An arginine on one of the target's helices sat at the heart of this site, with the starting nanobody's CDR3 loop running along it. The target was an aminoacyl-tRNA synthetase class I anticodon-binding domain-containing protein from Actinomycetes. All structures and binding effects here are model predictions, so experiments might show something different.

Target sequence: MAEFTQACVPWLTGPFPTEEERAERGYGITPPPWDADRYDPAVFAQVAELVQTRIAVLSEVPSYVDFLFTDEPVIDEASWAKASKDAGILPDVIAALRELPSWDTESLKNTVVTVGEAHGLKLGKAQAPVRVAVTGRSVGLPLFESLEVLGRERTLRRLVRLSPDAA

Starting nanobody: EVQLVESGGGVVQPGGSLRLSCVASRITVDDYDFAWYRQTPGNQRDWLATIDDDGELYYADSVKGRFTVSRDNAKNTVYLQMNSLRPEDTALYYCRDQQDDYWGQGTLVTVSS

A model of the two together, with the target as the first chain:
Amino acid sequence: MAEFTQACVPWLTGPFPTEEERAERGYGITPPPWDADRYDPAVFAQVAELVQTRIAVLSEVPSYVDFLFTDEPVIDEASWAKASKDAGILPDVIAALRELPSWDTESLKNTVVTVGEAHGLKLGKAQAPVRVAVTGRSVGLPLFESLEVLGRERTLRRLVRLSPDAA
Amino acid sequence: EVQLVESGGGVVQPGGSLRLSCVASRITVDDYDFAWYRQTPGNQRDWLATIDDDGELYYADSVKGRFTVSRDNAKNTVYLQMNSLRPEDTALYYCRDQQDDYWGQGTLVTVSS
């Protein structure tokens, strides 16, 4: 794990070539979408193993973790178009998550399972609007582990922004 | 823990057929998007086919008409039926959960005379 995390450093923190240098070389690492002061190696360490098992090449790493180091995710329009058909569960998910005594993976998962069942949805469909709201995309790290790392405040803020009642 | 286990790979002559299986655990195949990919050494994994949570099917142009993705909910299994196989179909074939991004270990398909 320490070797993997160290190998990721050039992709997460740089130094990064400028656009001009990349254009002249024809190669180079594209900077991640977060400001340098937003990156936290302790946060990355909490998800590093999940990232390692999912990537084929190190250049894929930033897209798995960008939601952890940006203020708000950029919402992929195609992902939301599909996930929004089940977004009607978000008010109930938000209400239940506000009341959670412990912000951990198992509690988060059980909450979404329970709300999903009340709406006639299995976990895959129930978690889809949550995933897109929190990460901006429909595919990524296991959701509930991601929510535990992201934290209650940021999770709830992102869910409220996309909830039908937010309009 | 979610696990995806592929099987059904093997050696087959050009023009032959194989059916690959992907058995899922801890998630249900009718509630998640599942995809098949393949990989040759030194290359990225290529997307081949998807069956989404509503049962809609999508194919890469390179396999359309020859490969069919399907599922059996009772067995919690996703299939890839491969017909009219060509030597360029030789690869390691992977099943992928397209939500939490779990991958199987792969099953090898070799097409040679």

Numbering is sequential along each chain and follows no antibody scheme. That arginine was the target's R54, contacted by binder residues D100, D101 and Y102. Nearby, the target presented R131 and a loop running from S138 to L143, while its lysines K82, K85, K122 and K125 paired with aspartates in CDR1 and CDR2. Each round mutated the best binder so far, called the parent sequence.

## Round 1: D100M and D101F

Together, D100M and D101F were predicted to weaken binding greatly. In the parent sequence, D100 formed a salt bridge with target R131 and a hydrogen bond to the target's L143 backbone, while D101 hydrogen-bonded to target Y64. Hydrophobic side chains cannot reproduce those bonds, a plausible cause, although the variant could not be placed reliably on the target.

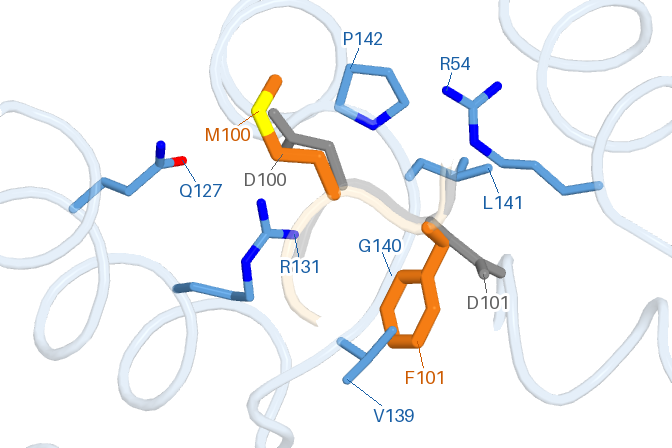
D100M and D101F laid onto the parent's pose near target R54 and R131, with old side chains gray, new ones orange and target residues blue. Each close-up shows one of several predicted models, with close polar atoms joined by dashes; the text follows the consensus of the predictions, so the two can differ.

## Round 2: R96N and D100Q

The R96N/D100Q variant was predicted to bind less strongly than the parent sequence. Q100 kept the backbone hydrogen bond to target R54 but lost the links to R131, P142 and L143, suggesting that a neutral amide was a poor substitute for the carboxylate. N96 also gave up the arginine's faint contact with target Y64 and V139.

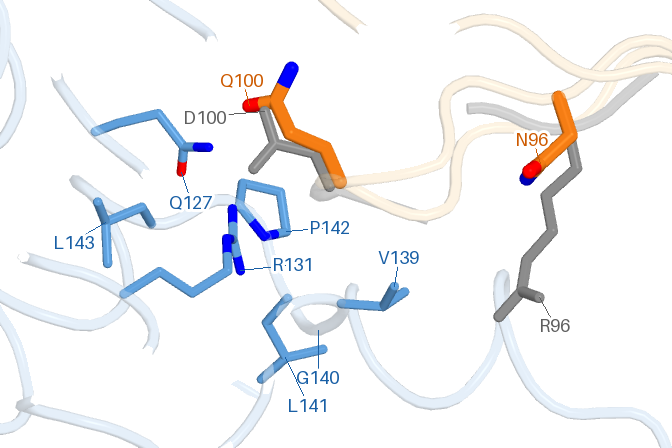
D100Q and R96N with target R131 and V139 through L143.

## Round 3: D53I and Q98L

The D53I/Q98L variant showed improved predicted binding and became the parent sequence. Position 53 traded a salt bridge with target K82 for packing against G124, while still touching K125. L98 only grazed target S138 and V139, as the glutamine had. Nonpolar contact from I53 may have outweighed the losses, which included binder D54's salt bridge to target K85, but neither mutation was tested alone.

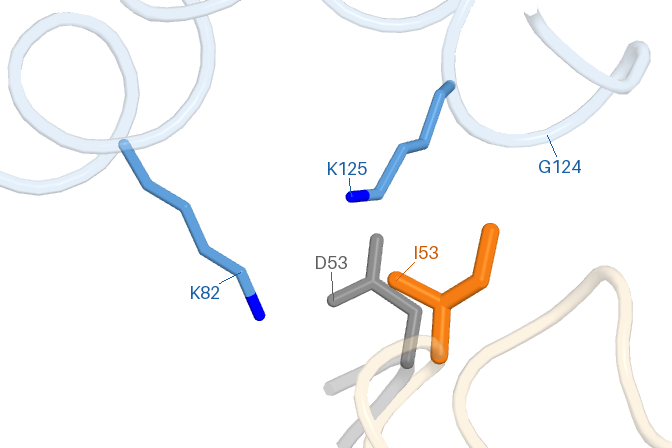
D53I beside target K82, G124 and K125.

## Round 4: D52L and Y102L

For predicted binding, D52L with Y102L was highly detrimental. D52 had paired with target K82, and Y102 had rested against target R54. No dependable pose emerged, so the loss of a charge pair and of an aromatic ring beside the arginine is only a likely explanation.

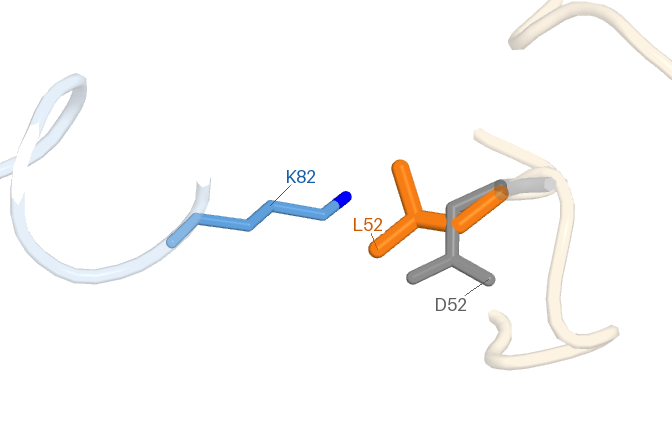
D52L laid onto the parent's pose next to target K82.

## Round 5: D100L and D101G

With D100L and D101G present, modelled binding appeared sharply diminished. The variant's position on the target was uncertain, but leucine could not have kept the salt bridge to target R131, and glycine had no side chain to reach target Y64.

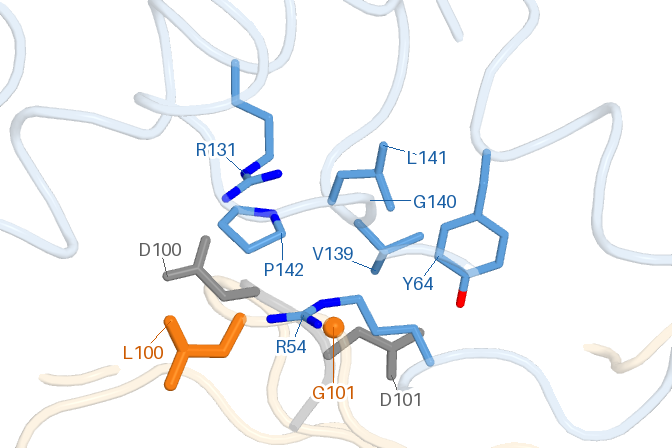
D100L and D101G among target R54, Y64, R131 and P142.

## Round 6: D33Y and D101W

D33Y plus D101W weakened computed binding severely. The pair removed D33's salt bridge to target K82 and put a bulky ring where D101 had fitted against target R54, Y64 and V139. Lost charge or crowding could have been responsible, and there was no trustworthy pose to distinguish them.

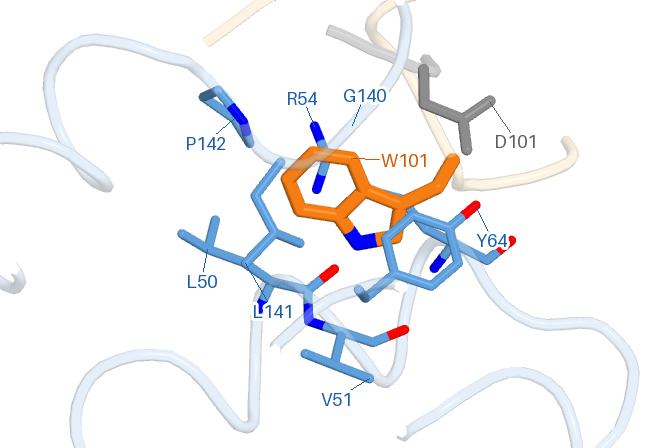
D101W laid onto the parent's pose near target L50, V51, R54 and Y64.

## Round 7: D30E

The D30E variant was expected to bind about as strongly as the parent sequence, which was retained. The longer acid kept the salt bridge to target K122 and added packing against it, while binder D31 lost its own K122 contact and rearranged its hydrogen bonds. The contacts seem to have shifted without a net gain.

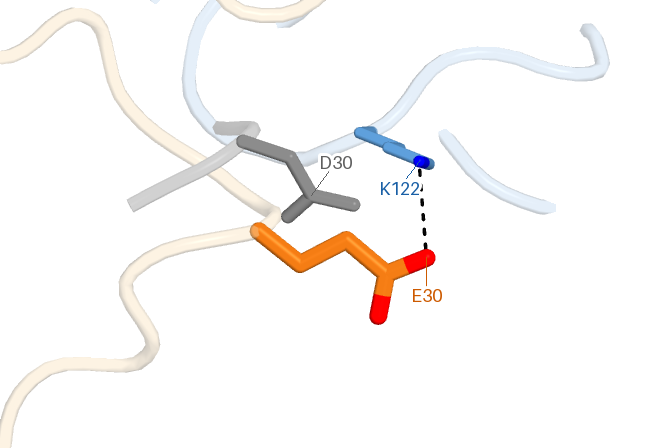
D30E next to target K122.

## Round 8: E56K and Q99F

The E56K/Q99F variant showed essentially unchanged predicted binding and was not kept. F99 preserved the backbone hydrogen bonds to target R131 and G140 and laid its ring against G124 and Q127. Position 56 had no lasting target contact in either form, but binder D52 lost its salt bridge to target K82. An added positive charge may have offset the new packing, given how rich the site is in lysine.

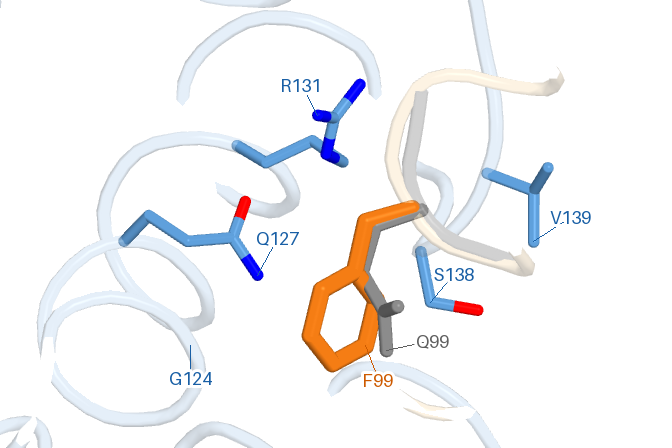
Q99F with target G124, Q127 and R131.

## Round 9: D101S

As far as predicted binding went, D101S was beneficial, and it was carried forward. Serine stayed against target R54 and Y64, giving up the aspartate's Y64 hydrogen bond and V139 contact for a hydrogen bond to the target's G140 backbone.

Other binder residues gained too: R96 hydrogen-bonded to target Y64, framework R45 formed a salt bridge with target E60, and framework W103 bonded to the target's R54 backbone. The smaller side chain probably let this face of the nanobody settle closer.

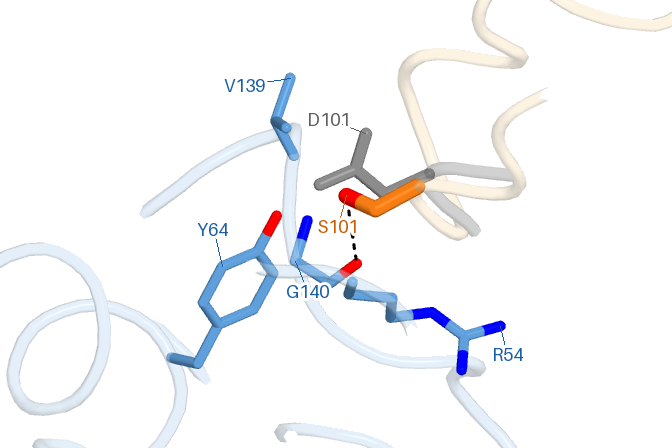
D101S among target R54, Y64, V139 and G140.

## Round 10: Q99N and D100W

In the presence of Q99N and D100W, computed binding appeared greatly diminished. W100 touched target L123, P142, L143 and F144, but lost the R131 salt bridge and the L143 backbone hydrogen bond. N99 lost the backbone pairing with target G140. The extra hydrophobic contact apparently could not make up for those polar interactions.

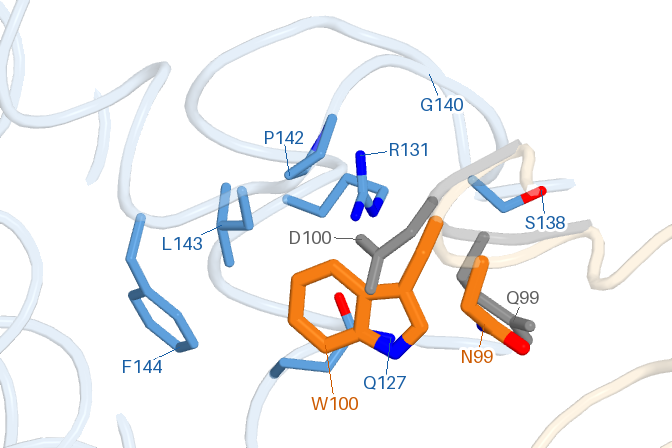
D100W and Q99N with target R131, G140, P142, L143 and F144.

## Round 11: D31S and D100E

D31S with D100E was predicted to weaken binding. E100 retained the aspartate's interactions, including the salt bridge to target R131, whereas S31 lost the hold on target K122 and the G124 backbone. Binder D33 also lost its salt bridge, and binder R45 its contacts with target R54 and A56. Either the loss of D31 or a shift to accommodate the longer acid could explain the drop.

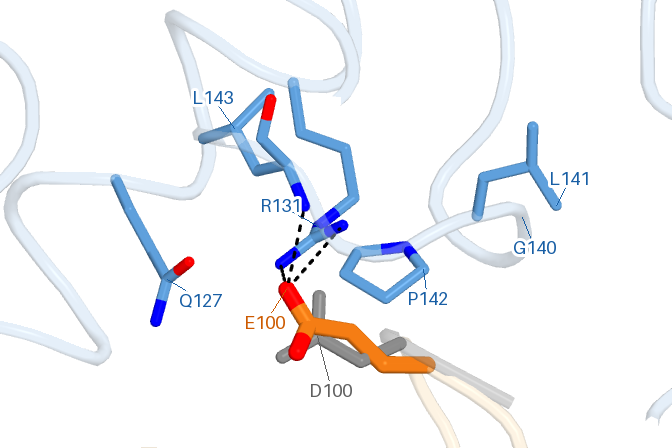
D100E beside target R131, P142 and L143.

## Round 12: F34M and Q99F

The F34M/Q99F variant bound more strongly in the model and became the parent sequence. F99 again added contact with target G124 and Q127 while keeping its backbone bonds, though binder Y32 lost its hydrogen bond to Q127. Position 34 made no persistent target contact before or after. The difference from round 8 could reflect an indirect benefit of M34, the absence of K56, or both.

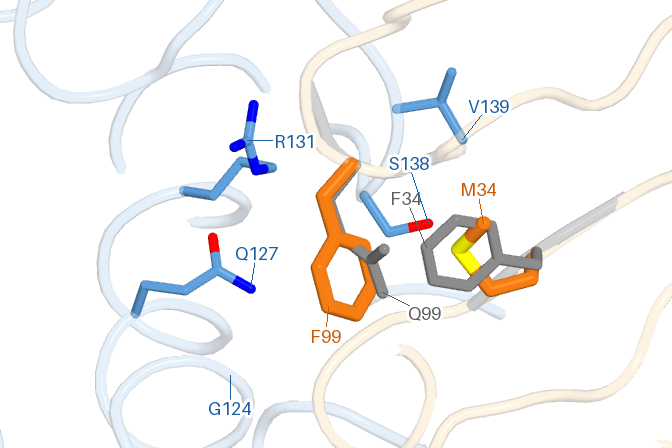
Q99F and F34M with target G124, Q127 and R131.

## Round 13: I53H and L98W

The I53H/L98W variant showed much lower predicted binding. H53 lay against target K82 and K125, losing the isoleucine's G124 contact, while W98 kept contact with target V139 and added a hydrogen bond to S138. These contacts do not explain so large a drop.

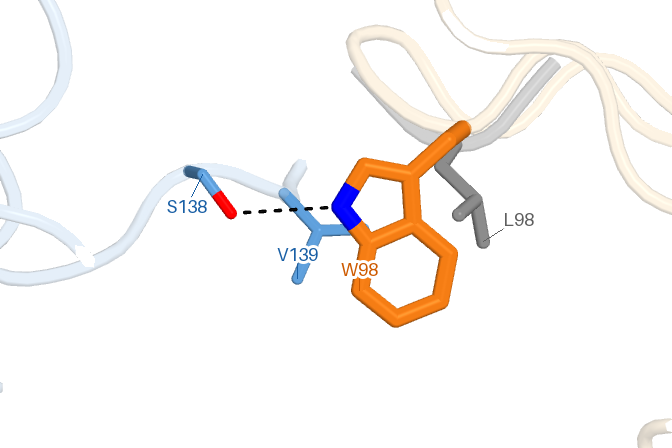
L98W next to target S138 and V139.

## Round 14: F99T

For modelled binding, F99T was strongly detrimental. Threonine kept the backbone hydrogen bonds but no longer reached target G124 and Q127, and neighbouring binder D100 lost its bond to the target's L143 backbone. This single mutation suggests that the ring mattered both for packing and for holding CDR3 in place.

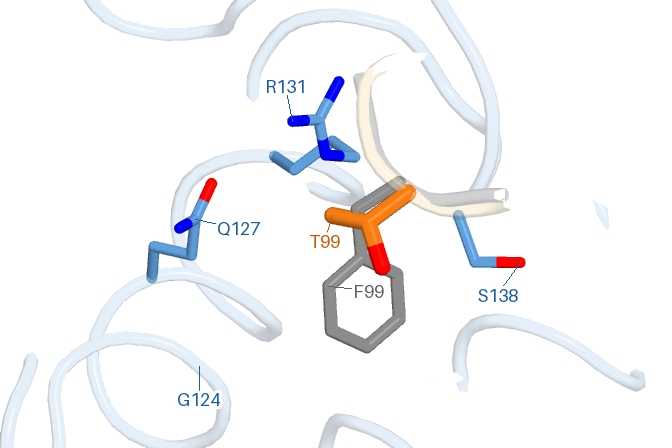
F99T with target G124, Q127, R131 and S138.

## Round 15: D31M and S101I

With D31M and S101I, predicted binding appeared much diminished. M31 only brushed the target, losing the aspartate's K122 contact and G124 hydrogen bond. I101 touched target R54, Y64, V139 and G140 but made none of serine's hydrogen bonds, and binder R45 lost its hold on target R54, A56 and E60. The branched side chain may have displaced that face of the binder.

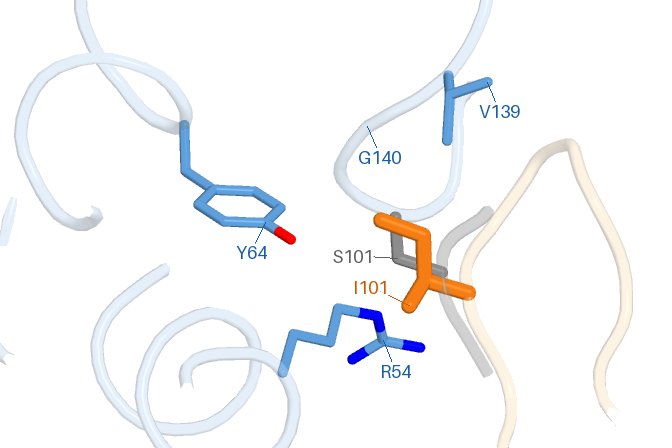
S101I among target R54, Y64, V139 and G140.

## Round 16: R96K and S101G

R96K and S101G together were computed to weaken binding greatly. K96 lost the hydrogen bond to target Y64, G101 was left with only slight contact to target R54 and G140, and binder R45 again disengaged. Keeping a positive charge at 96 and a small residue at 101 was apparently insufficient without their hydrogen bonds.

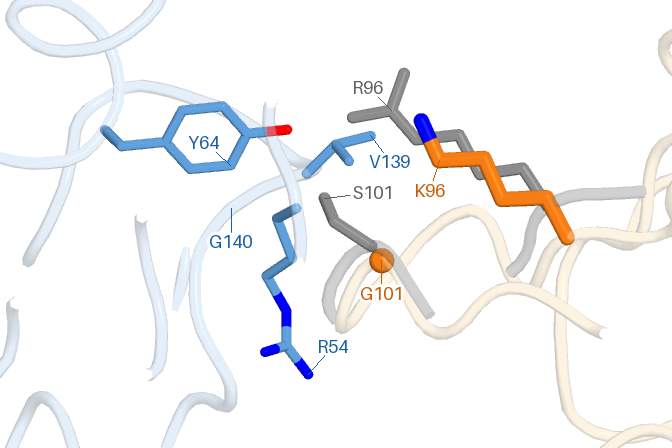
S101G and R96K with target R54, Y64, V139 and G140.

## Round 17: F99Y

The F99Y variant was predicted to bind about as well as the parent sequence, so phenylalanine stayed. Tyrosine kept the backbone bonds and the contact with target Q127, though not G124. The ring seemed to do the work, with no evident gain from the hydroxyl.

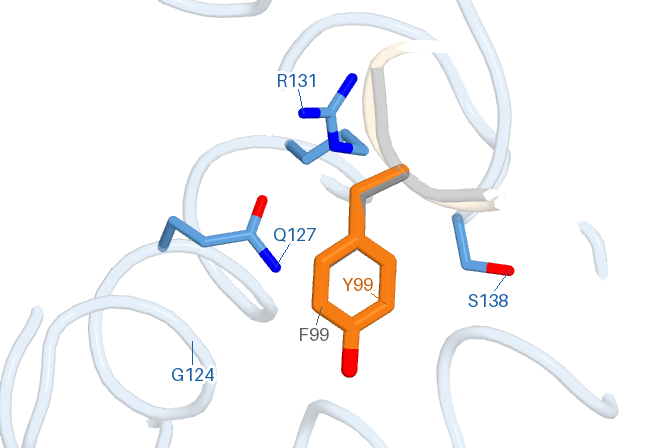
F99Y with target G124, Q127, R131 and S138.

## The best design and what the predictions favor

The best design came from round 12 and carried F34M, D53I, Q98L, Q99F and D101S. Its predicted binding was far better than the starting nanobody's, and its interface was modelled with confidence.

Final sequence: EVQLVESGGGVVQPGGSLRLSCVASRITVDDYDMAWYRQTPGNQRDWLATIDIDGELYYADSVKGRFTVSRDNAKNTVYLQMNSLRPEDTALYYCRDLFDSYWGQGTLVTVSS

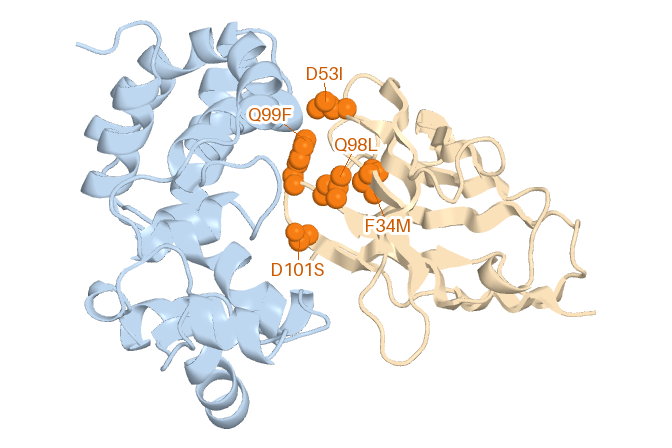
The final complex, with the target pale blue, the binder pale orange and side chains that differ from the start as orange spheres.

The predictions favored an interface built around binder positions 99 to 101. Position 99 did best with an aromatic ring against target Q127. Position 100 favored aspartate, linking target R131 to the L143 backbone. Every variant that replaced it fared worse, although each carried a second mutation. Position 101 favored serine, small enough to fit beside target R54 and Y64 yet able to bond to G140, with support from binder R96, Y102 and framework R45 and W103.

Around that core, the favored binder kept acids at 30, 31, 33, 52 and 54 facing the target's lysines, with glutamate tolerated at 30. Isoleucine at 53 and leucine at 98 helped as a pair, whereas histidine and tryptophan there did poorly. The predictions argued against hydrophobic residues at 100, bulky residues or glycine at 101, and threonine at 99. Added packing was favored where it left CDR3's polar links to target R54, R131 and the G140 to L143 backbone in place.